Student: The target is the head-to-tail adaptor from Mycobacterium, and this is its sequence: MPTSELTTADAASYTKGRLDADDPETERLLDAATAACRKYAGWHVTPTTTETITIDGSGWSSLILPTQNIVSLTSITADGTAVDLSEVQQSADAAGVLYRTGCKTWPRGYSNVSVSLEHGWDDAFDFQAAILEMVDRMAAQVGSVRGASGPPSERRVDDVSERWILTIGNSPELFSLINHQLVDRYRLIQFC
The starting binder, a minibinder, is: SEEELLYMALVFLREALSRFLKNPPGGSSEEEDEMYRRLREMYRIVQELYYEYYYEEERRRRQ

Predicted complex (target, then binder):
């Protein structure tokens, strides 16, 4: 995730000062929460970004991309051959589906279609709120361990527990900290 | 073929799901949220079936 949307100042503000915007731990928690929410969703979600997606060709005239919102198409290659964008249509609803016109198909294959595009949501505020809420929940778990041991600067051996939580930031256990009601709307169904 | 029909079903489900995404997230009613979750579950099930057929067909082609 580009960090231009959410900053450590946002995390500090959301947690009402419990996290310090200048503390490297705040940045680590924000990065971990962002990565976890994106991994759970199956794509970056926000902000709008430019990238190239490489996928398996369908063999049909329609092609499903791993995105919910395409802002623009830059270029497409299929089996190493440039596809004329004037022969490609999108759903008016931006469903992440590309159609080839003129009785043409997307050639069936493995990783043989590359789509350069701009995609994502610029106004996914509930996804951003889910990230910040996850930061708060992660900080509360760290604070709970520290509260049992006193001030953070006097941290005892329990630092191993804190490192374990942050090390598993992309694990299924951490997904239980995600507010699923806020994130599920952005979740792609996993491709095999 | 069944594989083609399942892929077309995925396309239609994607279009249905995208109509809920045109409204700002977080502004929907509880009934709309439930409808969205049900459509997502249908998509997941159809996708699983599609890939089962896809891998079955790929196995036959390699033989």
């Amino acid at each position: 995730m580009p960090t231009s949307e959410l900053t450590t100042a946002d995390a500090a503000s959301y947690t009402k000062g419990r996290l310090d915007a200048d503390d490297p731990e705040t940045e680590r928690l924000l990065d971990a929460a962002t990565a976890a929410c994106r991994k759970y969703a199956g794509w970056h979600v926000t902000p709008t970004t430019t990238e190239t997606i490489t996928i398996d060709g369908s063999g049909w005239s329609s092609l499903i991309l791993p995105t919910q919102n395409i802002v623009s198409l830059t270029s497409i290659t299929a089996d190493g051959t440039a596809v004329d964008l004037s022969e490609v249509q999108q759903s008016a609803d931006a469903a992440g589906v590309l159609y080839r016109t003129g009785c043409k198909t997307w050639p069936r294959g493995y990783s043989n279609v590359s789509v350069s595009l701009e995609h994502g949501w610029d106004d996914a505020f509930d996804f951003q709120a889910a990230i910040l809420e996850m930061v708060d929940r992660m900080a509360a778990q760290v604070g709970s361990v520290r509260g049992a041991s006193g001030p953070p600067s006097e941290r005892r051996v329990d630092d191993v527990s804190e490192r374990w939580i942050l090390t598993i930031g992309n694990s299924p256990e951490l997904f239980s900290l995600i507010n699923h009601q806020l994130v599920d709307r952005y979740r792609l169904i996993q491709f095999c | 073929s069944e594989e083609e029909l399942l892929y077309m079903a995925l396309v239609f489900l994607r279009e249905a799901l995208s109509r809920f995404l045109k409204n700002p997230p977080g502004g929907s009613s509880e009934e709309e949220d439930e409808m969205y979750r049900r459509l997502r579950e249908m998509y997941r099930i159809v996708q699983e079936l599609y890939y089962e057929y896809y891998y079955e067909e790929e196995r036959r082609r390699r033989q």

Tutor: Every structure and every outcome we discuss is computed; no laboratory measurement of affinity supports any of them.

Student: In the first round, the swap is Y to W at position 54, in the binder's second helix. What does Y54 touch beforehand?

Tutor: It lies against R108 and Y110, in a loop of the target. With W54, predicted binding is unchanged, so the starting design remains the incumbent, the best design so far. The tryptophan still rests on R108 but no longer on Y110. Its larger aromatic surface probably gains little if one of its two neighbours is lost.

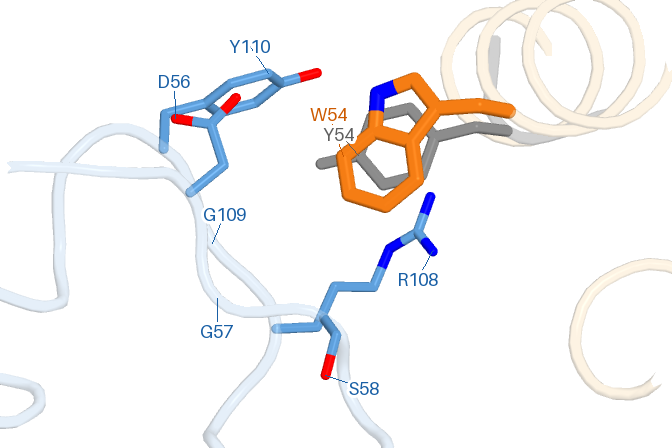
Y54W, with the old side chain in gray, the new one in orange and target residues including R108 and Y110 in blue. Each close-up shows one of several predicted models, with close polar atoms joined by dashes; the discussion ignores those that don't recur across predictions.

Student: Next, on the same incumbent, L to Q at position 17, in the first helix. L17 has no lasting contact with the target.

Tutor: Predicted binding is improved, and L17Q is carried forward. The new Q17 only grazes the target's Q68 and R187. A likely reason is polarity: glutamine is more at home than leucine beside polar neighbours and water. The contacts are too light to say more.

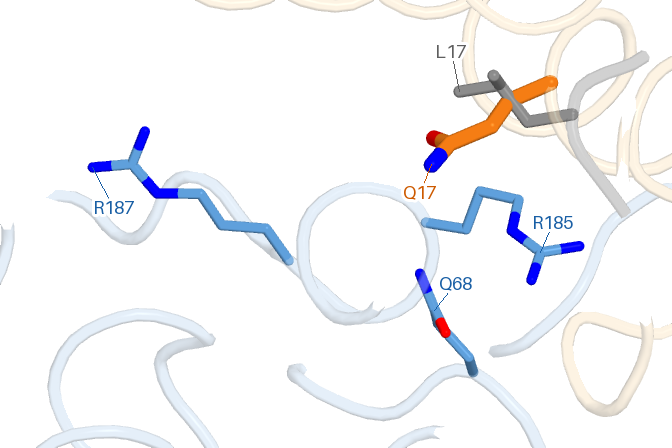
L17Q, with the target's Q68, R185 and R187.

Student: Two swaps arrive together now: G to R at position 26, in the loop between the helices, and R to L at position 44, in helix 2. What do the old residues do?

Tutor: G26 touches nothing steadily, while R44 lies along the target's I189. The outcome is flat: predicted binding is unchanged, and the incumbent stays. R26 finds no steady partner either, and L44 still covers I189. Perhaps the carbon chain of arginine already serves that greasy neighbour about as well as leucine does.

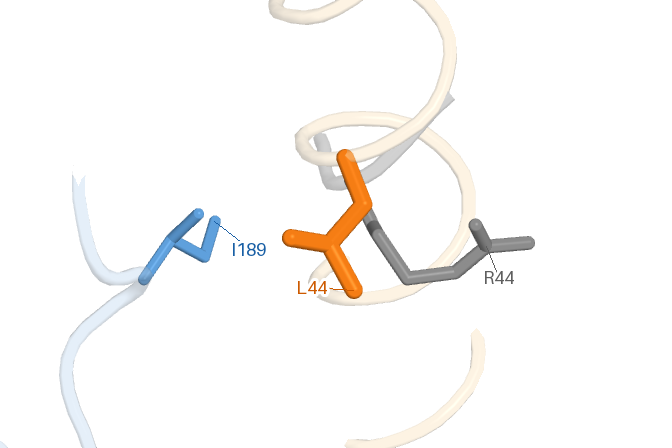
R44L, with the target's I189.

Student: Then E to D at position 15, in helix 1. E15 sits near the target's D93, so two negative charges face each other. Does the shorter acid matter?

Tutor: Not noticeably: predicted binding is unchanged, and E15 stays. D15 does settle against D93 and A94, but it carries the same negative charge as before. The likely reading is that the repulsion remains, whatever contact is added.

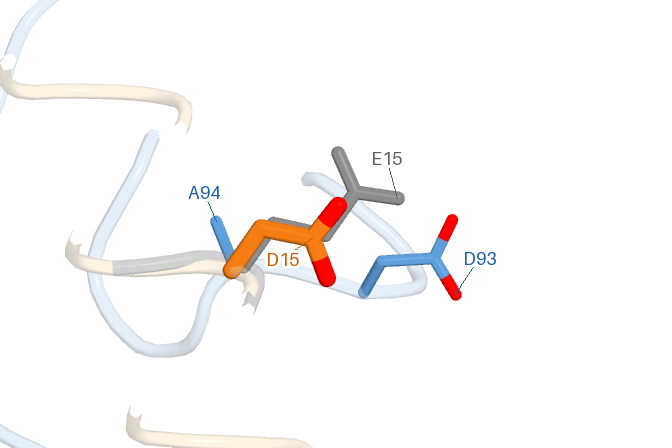
E15D, with the target's D93 and A94.

Student: Y to W at position 54 comes round again, this time on the incumbent that carries Q17. Y54 still lies against R108 and Y110.

Tutor: This time predicted binding is improved, and W54 joins the incumbent. The tryptophan keeps both R108 and Y110, and its backbone forms a hydrogen bond to R108. Keeping both neighbours may be what lets the larger aromatic ring pay off here. The same swap does nothing in the design without Q17, so its value seems to depend on the background, and the contacts don't show why.

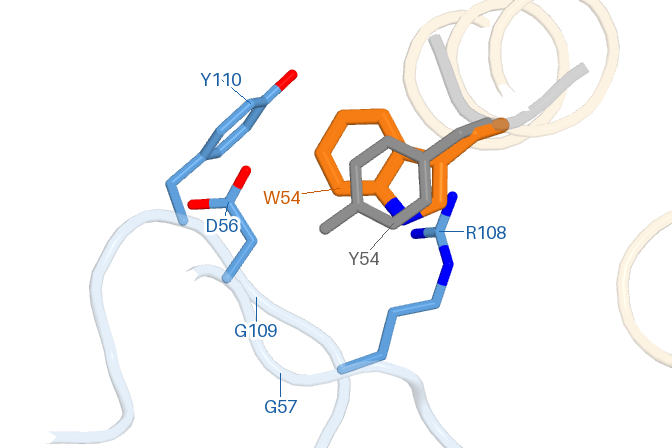
Y54W on the later incumbent, with target residues including R108, G109 and Y110.

Student: The following round has Q to S at position 47, in helix 2. Q47 makes only light contact with the target's Q190 and F191.

Tutor: Predicted binding is unchanged, so Q47 is kept. S47 just brushes F191. Elsewhere, the binder's P24 gains contact with W121, while its R14 loses a hydrogen bond to Q190. With so little contact at position 47 to begin with, a smaller polar side chain probably has little to give up.

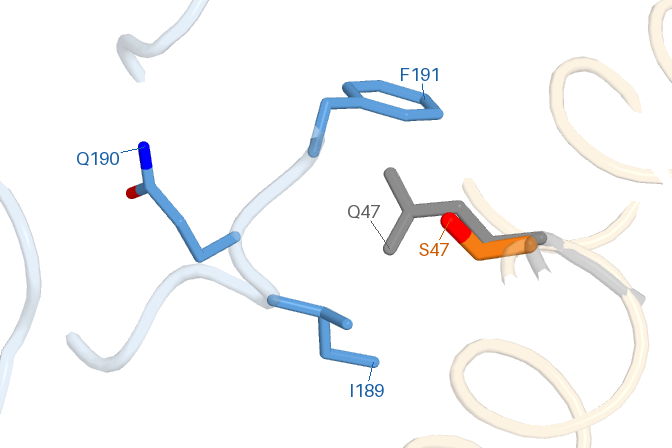
Q47S, with the target's I189, Q190 and F191.

Student: Another pair: Y to V at position 7, in helix 1, and Y to M at position 55, in helix 2. What is at stake?

Tutor: Y7 lies against S58, W60, L63 and I64 of the target, and its side chain hydrogen-bonds to the backbone of I64. Y55 has no steady contact. With both swaps, predicted binding is much reduced, and the incumbent stands. The model no longer places the binder reliably, so new contacts can't be read. Valine has neither an aromatic ring nor a hydroxyl, which makes Y7V the likelier culprit, but the round doesn't separate the two swaps.

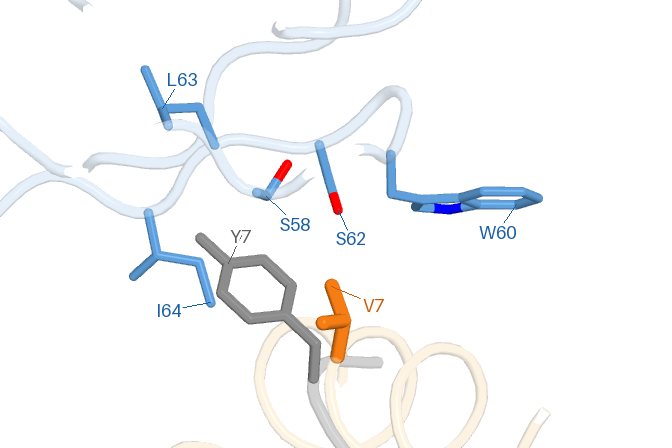
Y7V, with target residues including S58, W60, L63 and I64.

Student: Now Y to P at position 43 and E to Q at position 58, both in helix 2. Y43 rests on I189 and Q190, while E58 lies against R108 and Y110 and forms a salt bridge with R108.

Tutor: Predicted binding is reduced, and neither swap is kept. P43 still reaches I189, but Q58 has no steady contact, and the whole binder shifts on the target. Proline tends to disturb a helix, and neutral glutamine can't form a salt bridge with R108. Either could account for the loss, or both.

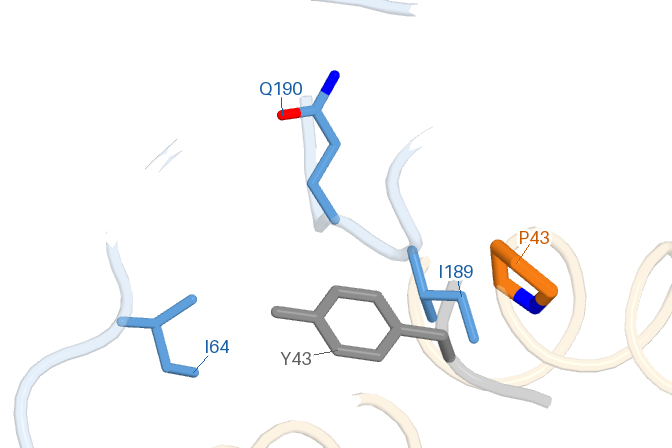
Y43P, with the target's I64, I189 and Q190.

Student: What about S to A at position 18, in helix 1? The side chain of S18 hydrogen-bonds to the backbone of A95.

Tutor: Predicted binding is unchanged, and the serine stays. A18 can't make that hydrogen bond, but it sits snugly against D93 and A95. That small nonpolar contact may offset the lost bond.

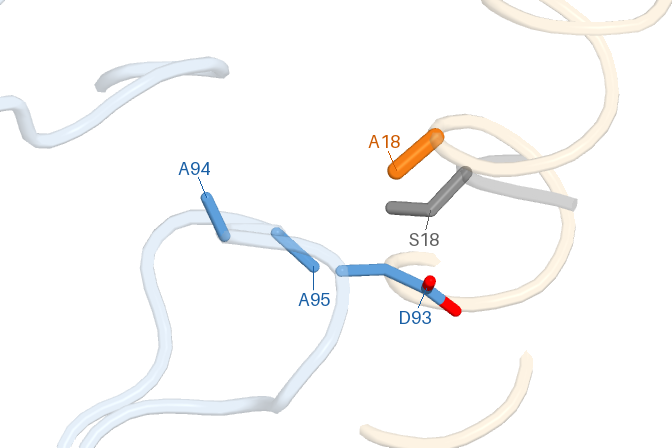
S18A, with the target's D93, A94 and A95.

Student: Then Y to E at position 53, in helix 2. Y53 has no steady contact with the target.

Tutor: Predicted binding is improved, and E53 is carried forward. Yet E53 has no steady target contact either, and the only listed change is that E58 loses its contact with Y110. So the contacts don't explain the gain. One guess is that a charged side chain suits a position off the interface better than a large aromatic one.

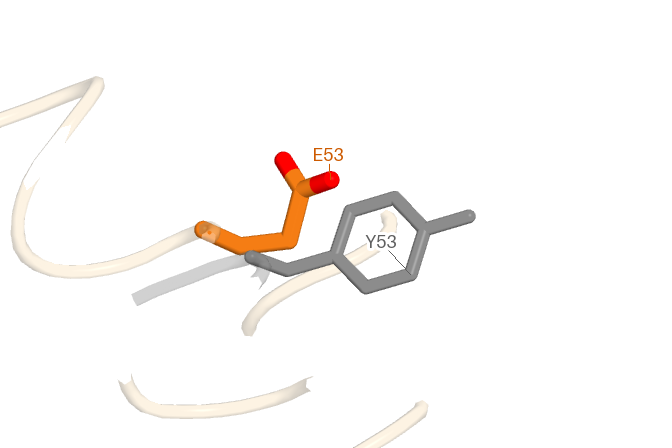
Y53E, with no target residue close enough to be drawn.

Student: Position 47 returns with Q to T. Q47 now only grazes F191.

Tutor: Predicted binding is again unchanged, and Q47 remains. T47 has no steady contact, while W54 gains a hydrogen bond to Y110 and E58 rests on Y110 again. As with serine, the likely reason is that this side chain contributes little.

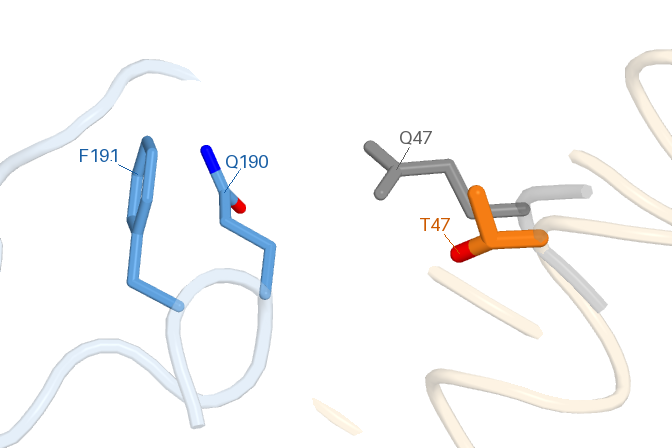
Q47T, with the target's Q190 and F191.

Student: Next come Y to K at position 36 and R to M at position 61, both in helix 2. Y36 lies against the target's R185. R61 rests on R108 even though both are positively charged.

Tutor: Predicted binding is reduced, so the incumbent is unchanged. K36 loses steady contact altogether, and M61 has only a slight touch on R108. Lysine brings a positive charge near R185 in place of an aromatic ring, a plausible cause. Removing the like charge at position 61 brings no visible rescue, but the pair can't be split.

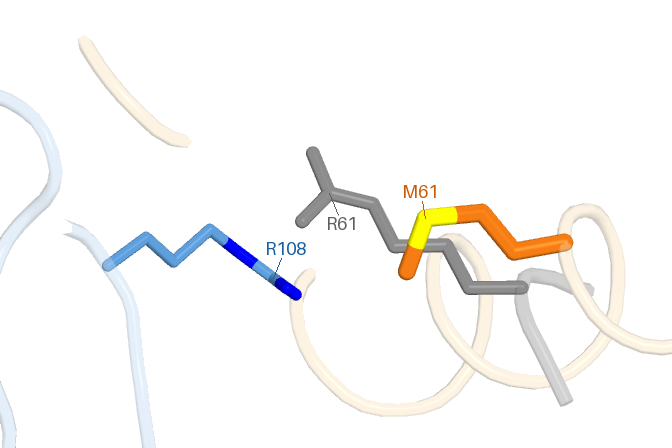
R61M, with the target's R108.

Student: S18 comes up again, now S to V, together with K to F at position 22, in the loop. S18 has its hydrogen bond to the backbone of A95, and K22 has a faint contact with A92.

Tutor: Predicted binding is reduced, and both old residues stay. V18 sits against A95, and F22 finds W121. Losing the serine's hydrogen bond can't be the whole story, because alanine loses it too at no predicted cost. Valine's extra bulk or the large greasy ring at 22 may be to blame, but the contacts don't settle which.

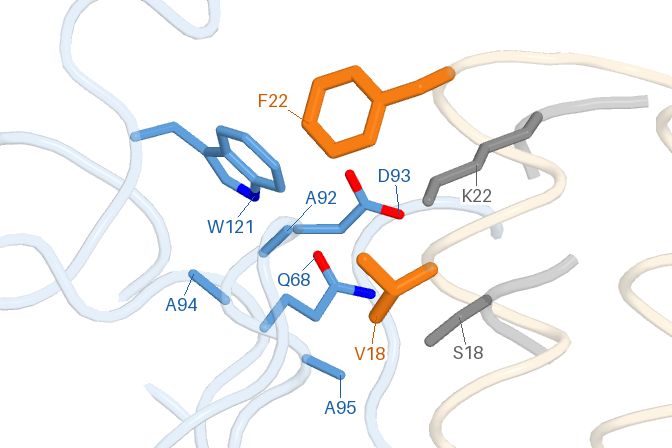
S18V and K22F, with target residues including A92, A95 and W121.

Student: Now R to Y at position 14, in helix 1, with R to E at position 40, in helix 2. What are these arginines doing?

Tutor: R14 rests on I64 and I189, and its side chain hydrogen-bonds to Q190 and to the backbone of L65, T67 and A95. R40 lies against R187 and I189, with its positive charge close to that of R187. After the swaps, predicted binding is reduced, and both arginines stay. Y14 keeps the bonds to L65 and T67 but not those to A95 and Q190. E40 touches I189 and C192, with no salt bridge to R187. The lost hydrogen bonds at 14 are a likely cause, though E40 may share in it.

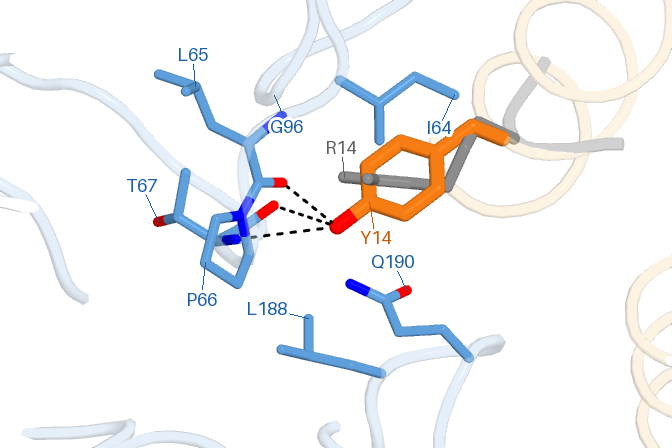
R14Y, with target residues including I64, L65, T67 and Q190.

Student: A single swap again: Y to K at position 55, in helix 2, where the tyrosine has no steady contact.

Tutor: Predicted binding is unchanged, and Y55 is kept. K55 makes no steady contact either, which fits a position that matters little to the incumbent's interface.

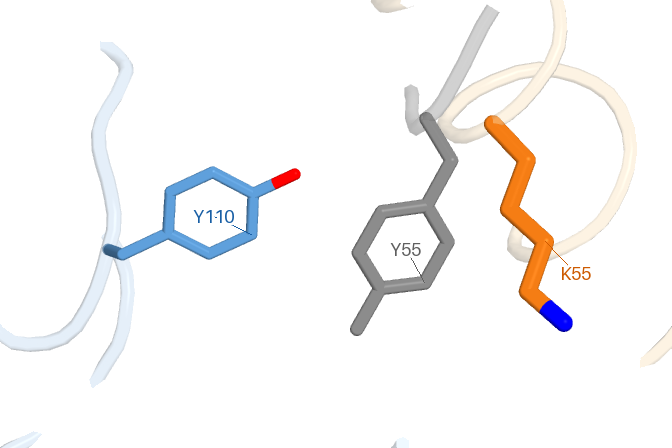
Y55K, with the target's Y110.

Student: Then E to Q at position 3 and L to F at position 10, both in helix 1. E3 rests on R108 and forms a salt bridge with it, while L10 just reaches I64.

Tutor: Predicted binding is reduced, and the incumbent holds. Q3 moves to W60, and F10 covers I64 and F191. W54 also loses its contacts with R108, including the backbone hydrogen bond. Neutral glutamine can't replace the salt bridge, which may outweigh the extra aromatic contact, but the two swaps aren't tested apart.

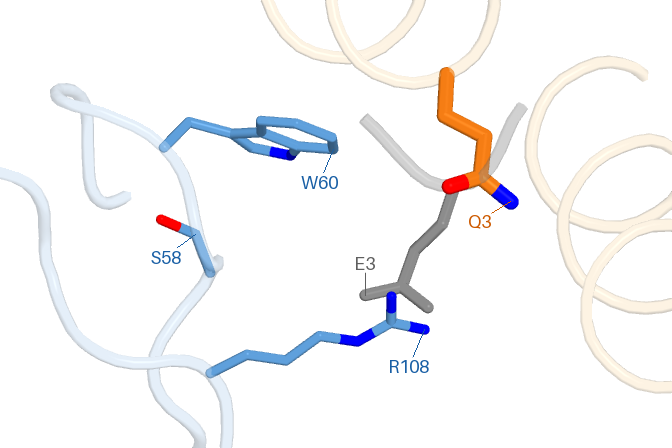
E3Q, with the target's S58, W60 and R108.

Student: The next round combines E to K at position 15 with R to N at position 40. E15 lies against D93 and A94, acid beside acid. R40 rests on R187 and I189, with two positive charges close together.

Tutor: Predicted binding is greatly improved, and both swaps join the incumbent. K15 keeps D93 and A94 and adds a salt bridge with D93. N40 still touches I189, and its side chain hydrogen-bonds to the backbone of R187. Each swap removes a clash of like charges, which probably helps, but how much each contributes is unknown.

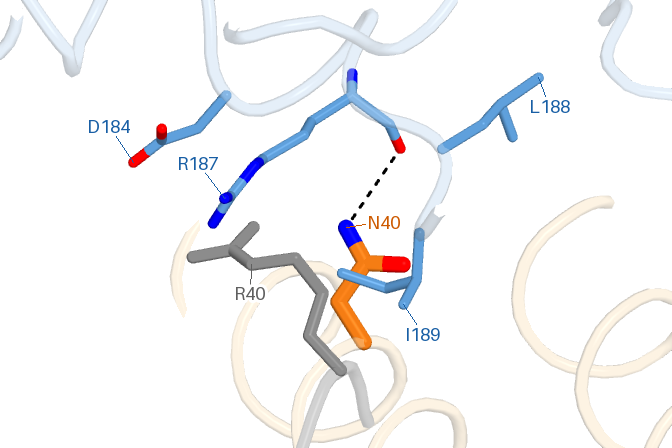
R40N, with the target's D184, R187, L188 and I189.

Student: Which design stands at the end?

Tutor: The one from that round. It carries K15, Q17, N40, E53 and W54, and its predicted binding is far better than the starting design's: SEEELLYMALVFLRKAQSRFLKNPPGGSSEEEDEMYRRLNEMYRIVQELYYEEWYEEERRRRQ

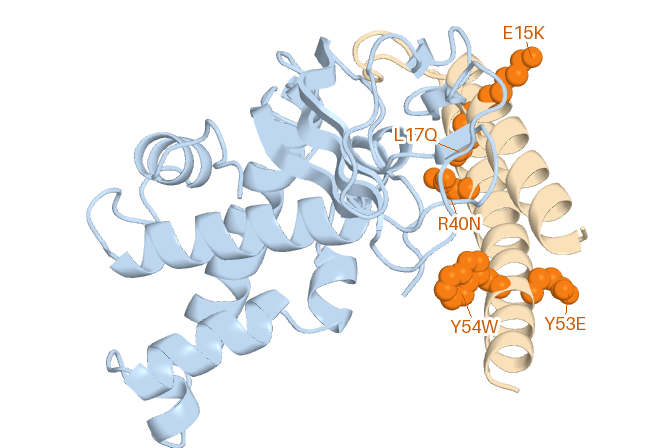
The whole final complex, with the target in pale blue, the binder in pale orange and the side chains that differ from the start as orange spheres.

Student: So what does this target want from a binder?

Tutor: The predictions favor matching its charges first. Near D93, position 15 wants a positive side chain: a shorter acid changes nothing, and lysine appears in the largest gain, though alongside N40. Near R108, acids at 3 and 58 look worth keeping, since each neutral replacement accompanies a loss, always with a second swap.

In helix 1, keep the aromatic, hydrogen-bonding Y7 over W60 and I64, and R14 for its bonds to the backbone of L65, T67 and A95. Position 18 wants something small: serine or alanine serves, while valine is doubtful.

In helix 2, tyrosine at 36 and 43 suits R185 and I189, and proline at 43 is a risk. Position 40, beside R187, favors a neutral polar side chain such as asparagine over arginine, again with the doubt of a paired swap. Tryptophan at 54 suits the R108 and Y110 loop, but only in the later background.

Positions 47 and 55 tolerate the single swaps tried, so they are poor places to seek gains. At 17 and 53, where contact is slight or absent, polar or charged side chains are favored over greasy or aromatic ones. Above all, avoid setting like charges against each other, and avoid giving up a salt bridge or hydrogen bond merely to add greasy surface.